Mutating an antibody against acylphosphatase

The target is a bacterial acylphosphatase: MIAKRLRVHGLVQGVGFRFSAMHEARQLGVNGWVRNRLDGSVEIQVEGGADAVNAMMRWAAHGPASARVVRLEVRDEKLEGCKDFSEHATY

The starting antibody Fv, numbered sequentially along each chain, is: VH: EVQLVESGGGLVQPGGSLRLSCAASGFTSEFDYTNWVRQAPGKGLEWVGQIGGSVFDYTTHYAESVKGRFTISRDDSKNSLYLQMNSLKTEDTAVYYCARDDRFSGSPFAYWGQGTTVTVSS VL: DIVMTQTPLSLSVTPGQPASISCKSSQSLLLTRRLTLLNWVLQKPGQSPQRLIYEVSNRGSGVPDRFSGSGSGTDFTLKISRVEAEDVGVYYCMQNLKGYTFGQGTKLEIK

A model of the two together, with the target as the first chain:
Amino acid sequence: MIAKRLRVHGLVQGVGFRFSAMHEARQLGVNGWVRNRLDGSVEIQVEGGADAVNAMMRWAAHGPASARVVRLEVRDEKLEGCKDFSEHATY
Amino acid sequence: EVQLVESGGGLVQPGGSLRLSCAASGFTSEFDYTNWVRQAPGKGLEWVGQIGGSVFDYTTHYAESVKGRFTISRDDSKNSLYLQMNSLKTEDTAVYYCARDDRFSGSPFAYWGQGTTVTVSS
Amino acid sequence: DIVMTQTPLSLSVTPGQPASISCKSSQSLLLTRRLTLLNWVLQKPGQSPQRLIYEVSNRGSGVPDRFSGSGSGTDFTLKISRVEAEDVGVYYCMQNLKGYTFGQGTKLEIK
């Protein structure tokens, strides 16, 4: 079980990124959350088995078809013990 | 600390081929792009192309001036990036740099090598 | 396709004085209203380039705070509040909205 924190920069808000992230996370079996940030980025907490977390990061590097990801920030993170994958409020 | 070392430069005749290497140390770069940038003698910087890490499916992009002649590849097991240059022209004469994005922020051109010189002349 | 035009192409500055370099793009570099893909690179004499600023105003790691970037759309400025001897070199703006294009460079010298 590992956790990663992602910050996705680019044309990533208003393009269905959060909805698609929740769908992809459920398909991959990872837990965590996604939110818009006030700077225009999307922030993701992703938790799960290493292979599933890595697959979620590969997806986030592209996003949905309408997104254009310019850069992806990735850092190791502490497990929060998320039990599903949810949407959090914009911050 | 990331270090990038280019090699493989030399003298080649027009129409010839040359393969440049960029050896990286300090980390793997699954999540960022690595670029080739060149500088002709006494001239400014010119972007040549890039290759993405595994999370970008190793997607490549090229400047129009080299498209169809140059190919960028990478071998993550050797932490190495390659530039295969074919059908070389005199205007390809330059110092060739590799440059890599920052692994944490993903911001462009955070690390640069020292360059390797390619001379294309008769 | 995006042409980057720098002015001036050369400047000489007395140490301790400010310097300002302009960069104009042939097209807007906005990707979103909060994200503009304009960067600055410095090449000191005899050295490889080094990144100074990304996305208009973000200083790279280790870049002194006397360097600042500003601008929007097609017009951008790099400012050095007080020029020091180690600031000598050629400054390039660069866009990464469509491919990558550098400006012609601005040579900064100490007089």

All structures and outcomes here are computed rather than measured, so real binding may differ.

Problem: Does heavy-chain Phe104 to Arg, with light-chain Leu37 to Asn, help or harm predicted binding?

Solution: It harms it badly. In the parent, our starting design, Phe104 in CDR-H3 grazes target Glu73 and Val74, while Leu37 in CDR-L1 rests against target Val70. The mutant cannot be placed reliably, perhaps because two hydrophobic side chains turn polar.

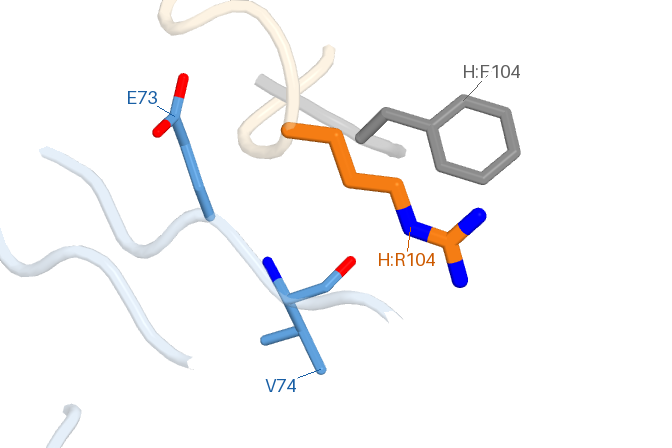
Heavy-chain Phe104 to Arg, overlaid on the parent's pose near target Glu73 and Val74, with the old side chain gray, the new orange and the target blue. The close-ups each come from a single predicted structure, whose polar contacts are dashed; only those that persist from model to model count as bonds in the text.

Problem: True or false: heavy-chain Phe56 to Val plus light-chain Glu55 to Trp weakens predicted binding.

Solution: True, greatly. The parent's Phe56 in CDR-H2 touches target Ala61, and Glu55 in CDR-L2 forms a salt bridge with target Arg71. Valine has less reach and tryptophan no charge, which may explain why no clear binding mode emerges.

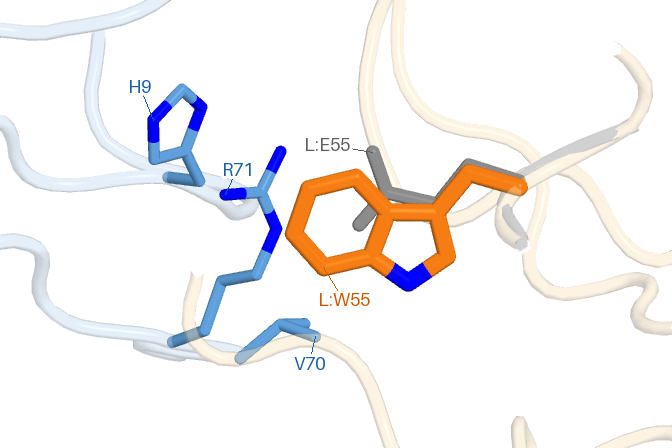
Light-chain Glu55 to Trp, overlaid near target Val70 and Arg71.

Problem: With heavy-chain Ser107 to Arg and light-chain Leu31 to Gly, is predicted binding tighter or looser?

Solution: Much looser, with no dependable pose. Ser107 only brushes target Arg71, but Leu31 in CDR-L1 nestles against target Gly10, Leu11 and Arg68. Glycine would leave that space empty.

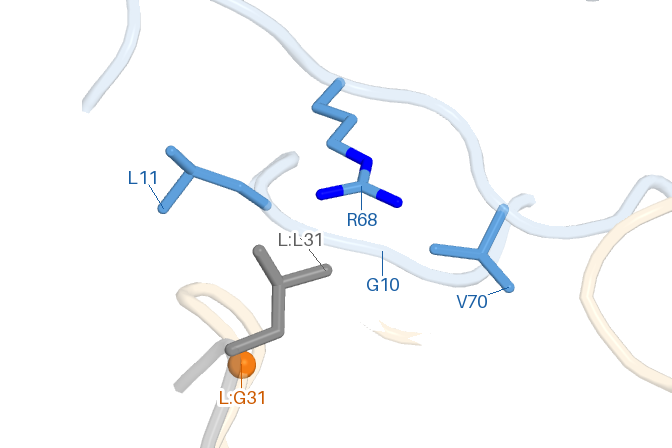
Light-chain Leu31 to Gly, overlaid near target Gly10, Leu11 and Arg68.

Problem: Do heavy-chain Phe104 to Trp and light-chain Leu31 to Gln help or harm?

Solution: They harm predicted binding severely, leaving the pose uncertain. Tryptophan adds bulk beside target Val74, and glutamine puts a polar amide beside hydrophobic target Leu11. Either could be responsible.

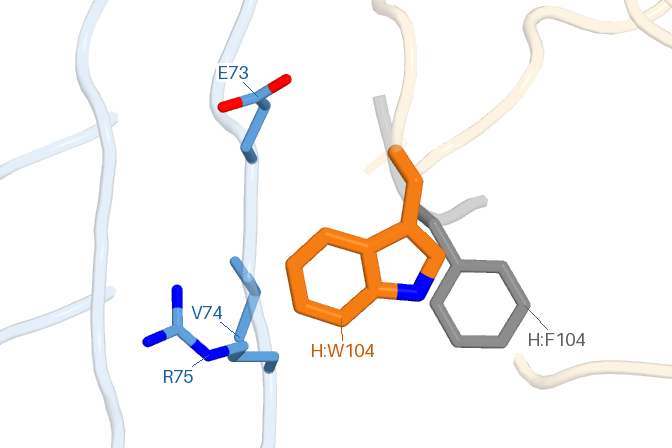
Heavy-chain Phe104 to Trp, overlaid near target Glu73 and Val74.

Problem: True or false: with heavy-chain Arg103 to Ile and light-chain Asn96 to Leu, modelled binding falls below the parent's.

Solution: False; it improves, and this mutant becomes the parent. Arg103 in CDR-H3 has no lasting contact, whereas Ile103 lies against target Arg71 and forms a backbone-to-backbone hydrogen bond with target Leu72. Isoleucine favors an extended backbone and removes a positive charge near another, which may suit this strand.

In CDR-L3, position 96 goes from grazing target Arg68 to making a backbone hydrogen bond with it. Contact with target Ala61 also passes from heavy-chain Val55 and Phe56 to heavy-chain Phe31. Neither mutation can take sole credit.

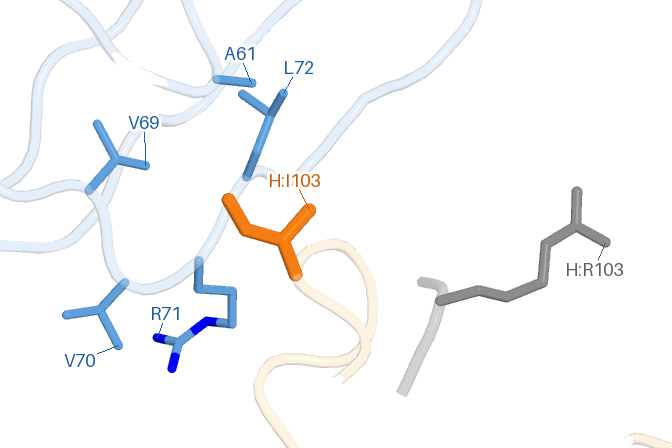
Heavy-chain Arg103 to Ile near target Arg71 and Leu72, with the earlier binder overlaid on the mutant's pose.

Problem: Do heavy-chain Phe31 to Met and light-chain Arg34 to Asn tighten or loosen binding?

Solution: Neither; predicted binding is similar, so the parent stays. Met31 in CDR-H1 keeps phenylalanine's contacts with Arg58 and Ala61 on the target helix but loses target Met57. Asn34 hydrogen bonds to the backbone of target Asp39, where arginine uses target Leu38, plausibly an even trade.

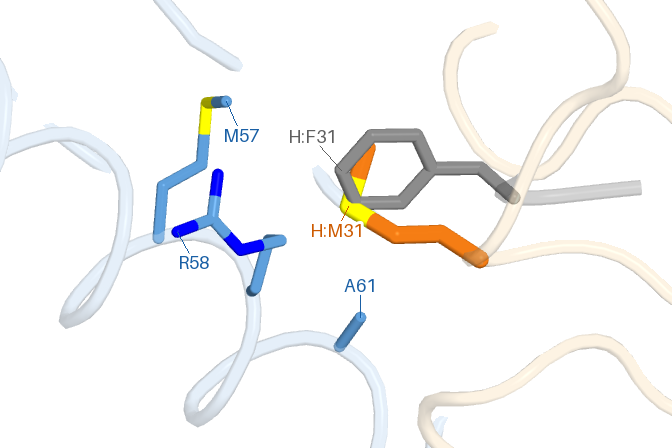
Heavy-chain Phe31 to Met beside target Met57, Arg58 and Ala61.

Problem: Does pairing light-chain Leu31 to Ile with light-chain Leu97 to Phe help or harm?

Solution: It does great harm to predicted binding, and no convincing complex forms. Isoleucine branches closer to the backbone than leucine and may fit poorly against target Leu11. Phenylalanine's bulk could also disturb the backbone hydrogen bond between position 97 and target Arg68.

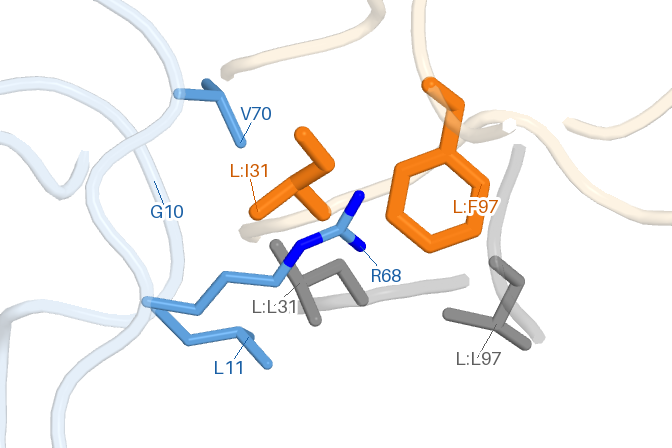
Light-chain Leu31 to Ile and Leu97 to Phe near target Leu11 and Arg68.

Problem: True or false: heavy-chain Ile103 to Met with light-chain Leu97 to Thr lowers expected affinity.

Solution: True. Both positions keep their backbone hydrogen bonds, and Met103 even adds packing against target Ala61, Val69 and Leu72. The contacts do not explain the decline.

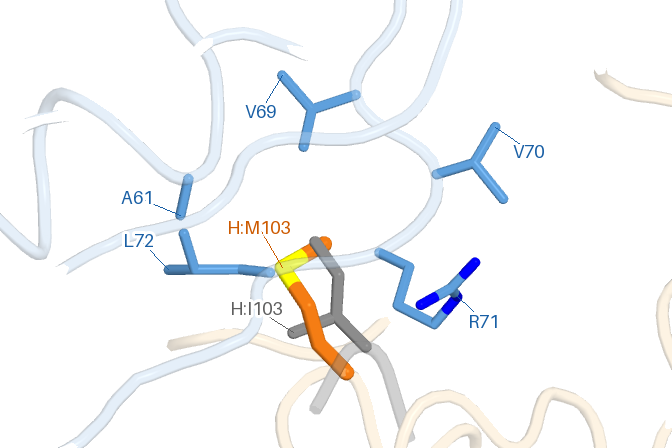
Heavy-chain Ile103 to Met among target Ala61, Val69, Arg71 and Leu72.

Problem: Is binding tighter or looser with light-chain Tyr54 to Asp and light-chain Glu55 to Asp?

Solution: Far looser, by prediction. Framework position 54 loses its faint touch on target Arg71, although Asp55 keeps the salt bridge. Elsewhere, heavy-chain Glu30 loses its salt bridge to target Arg58, and heavy-chain Phe31 leaves target Arg58 and Ala61 for Val74. The shorter side chains may shift how the whole antibody sits.

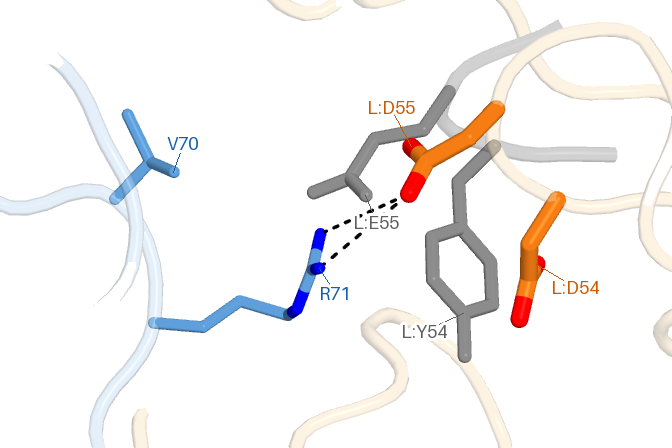
Light-chain Tyr54 to Asp and Glu55 to Asp beside target Val70 and Arg71.

Problem: Do light-chain Leu31 to Val and light-chain Leu97 to Glu help or harm?

Solution: They sharply reduce modelled binding, with no trustworthy pose. Valine may be too short to replace leucine against target Gly10 and Leu11. Glutamate might seem a natural partner for target Arg68, but the parent's link there is a backbone hydrogen bond, which needs no charge.

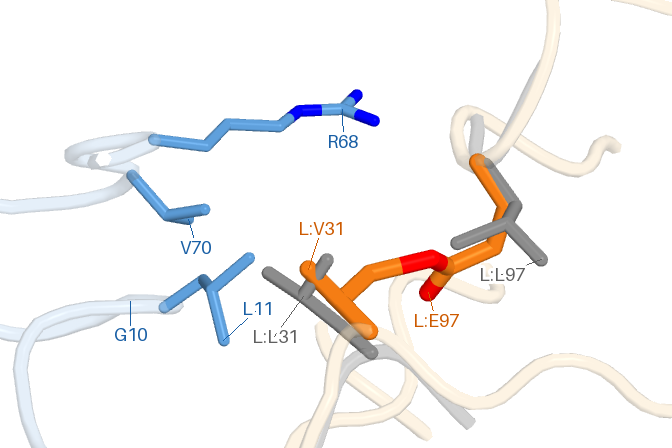
Light-chain Leu31 to Val and Leu97 to Glu, overlaid near target Leu11 and Arg68.

Problem: True or false: heavy-chain Ser105 to Asp plus light-chain Arg34 to Lys weakens binding.

Solution: False; it is predicted to bind about as well, and the parent stays. Lysine preserves arginine's contacts with target Leu38 and Asp39. Asp105 gains a backbone hydrogen bond to target Arg71, which serine only skims, but heavy-chain Ile103 and Phe104 lose their links to target Leu72, possibly cancelling the gain.

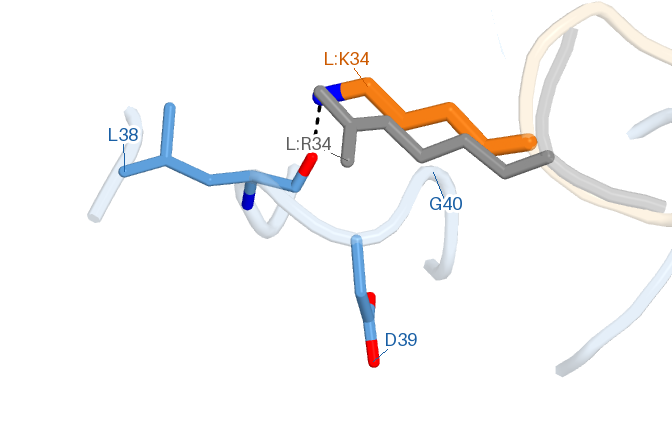
Light-chain Arg34 to Lys beside target Leu38 and Asp39.

Problem: With heavy-chain Ile103 to Met and light-chain Arg33 to Glu, is binding tighter or looser?

Solution: Neither; computed binding hardly moves, and the parent is kept. Position 33 makes no persistent contact either way. Met103 retains isoleucine's contacts and adds packing against target Leu72. Since methionine seems tolerated here, light-chain Leu97 to Thr is the likelier cause of the earlier decline.

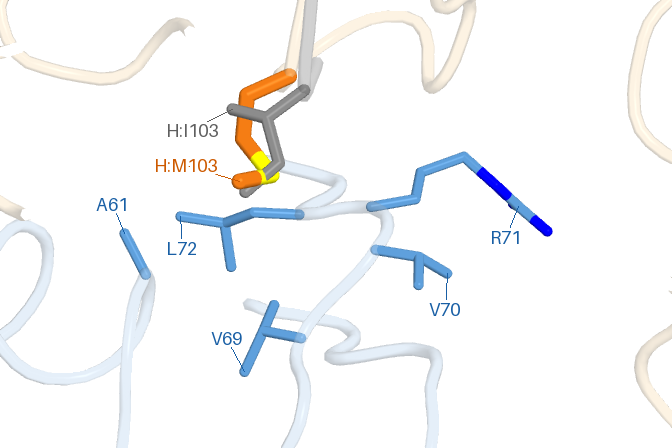
Heavy-chain Ile103 to Met beside target Arg71 and Leu72.

Problem: Does light-chain Leu31 to Ile, with light-chain Thr32 to Phe, help or harm?

Solution: It harms predicted binding heavily, and the pose is unresolved. Both original residues lean on target Leu11, where altered branching and a large ring may not fit. Every mutant replacing light-chain Leu31 has fared badly, implicating that leucine, though it never changes alone.

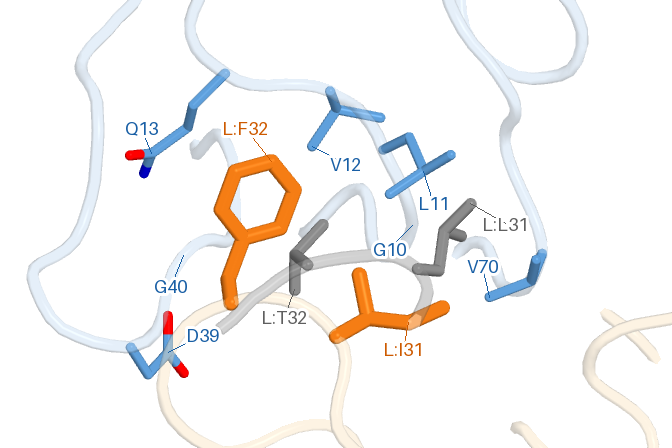
Light-chain Leu31 to Ile and Thr32 to Phe near target Gly10 and Leu11.

Problem: True or false: with heavy-chain Thr28 to Asp and light-chain Leu96 to Phe, the antibody binds less well than the parent.

Solution: False; it is predicted to bind far better and becomes the parent. Position 28 in CDR-H1 has no stable target contact before or after, and Phe96 keeps leucine's backbone hydrogen bond to target Arg68. Heavy-chain Ile103 now reaches target Ala61, while light-chain Arg34 loses its hydrogen bond to target Leu38. These small shifts neither explain so large a gain nor show which mutation supplies it.

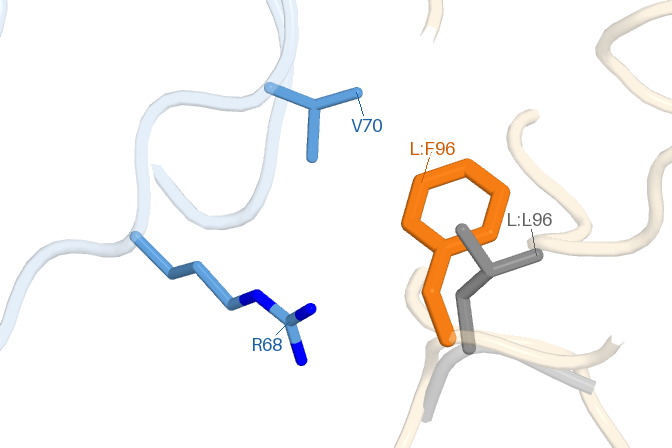
Light-chain Leu96 to Phe near target Arg68 and Val70.

Problem: Do heavy-chain Ser105 to Tyr and light-chain Leu35 to Asn make binding tighter or looser?

Solution: Looser, in the prediction. Tyrosine, like serine, only grazes target Arg71. Asn35 trades leucine's packing against target Gly10 and Val70 for a hydrogen bond to that glycine's backbone, which may not repay the lost hydrophobic contact.

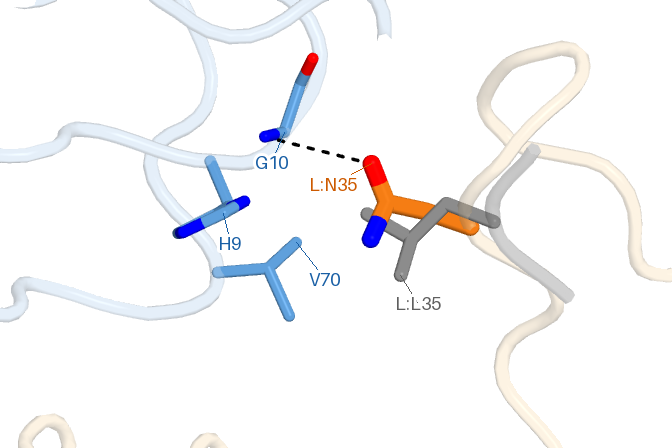
Light-chain Leu35 to Asn beside target Gly10 and Val70.

The best design overall carries heavy-chain Thr28 to Asp, heavy-chain Arg103 to Ile and light-chain Asn96 to Phe, by way of Leu. It has a confidently modelled interface and is predicted to bind far better than the start.

Its sequence is: VH: EVQLVESGGGLVQPGGSLRLSCAASGFDSEFDYTNWVRQAPGKGLEWVGQIGGSVFDYTTHYAESVKGRFTISRDDSKNSLYLQMNSLKTEDTAVYYCARDDIFSGSPFAYWGQGTTVTVSS VL: DIVMTQTPLSLSVTPGQPASISCKSSQSLLLTRRLTLLNWVLQKPGQSPQRLIYEVSNRGSGVPDRFSGSGSGTDFTLKISRVEAEDVGVYYCMQFLKGYTFGQGTKLEIK

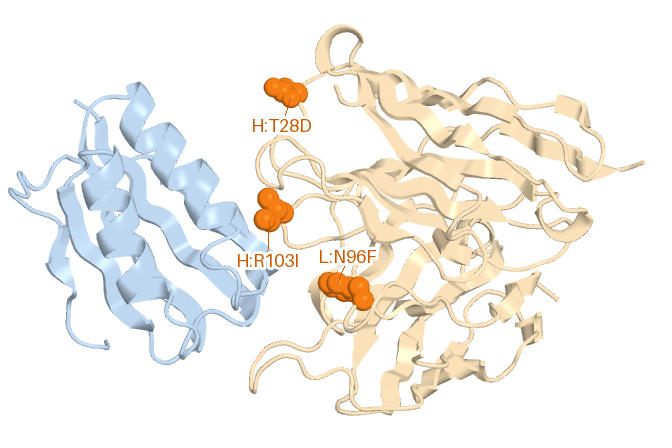
The final complex, with the target pale blue, the binder pale orange and side chains that differ from the start as orange spheres.

Against this target, the predictions favor backbone hydrogen bonds along its Arg68 to Leu72 strand, flanked by hydrophobic side chains: heavy-chain Ile103 (or Met) and Phe104, and light-chain Phe96 and Leu97. They also favor leucines at light-chain 31, 35 and 37 over target Gly10, Leu11 and Val70, and Phe or Met at heavy-chain 31 against the helix. Light-chain Glu55 and heavy-chain Glu30 pair with target Arg71 and Arg58 respectively, while light-chain 34 accepts Arg, Lys or Asn.

Because mutations come in pairs, these preferences are inferences. The predictions argue most consistently against replacing light-chain Leu31, and also against making the other contacting leucines polar or disturbing the region around light-chain Glu55.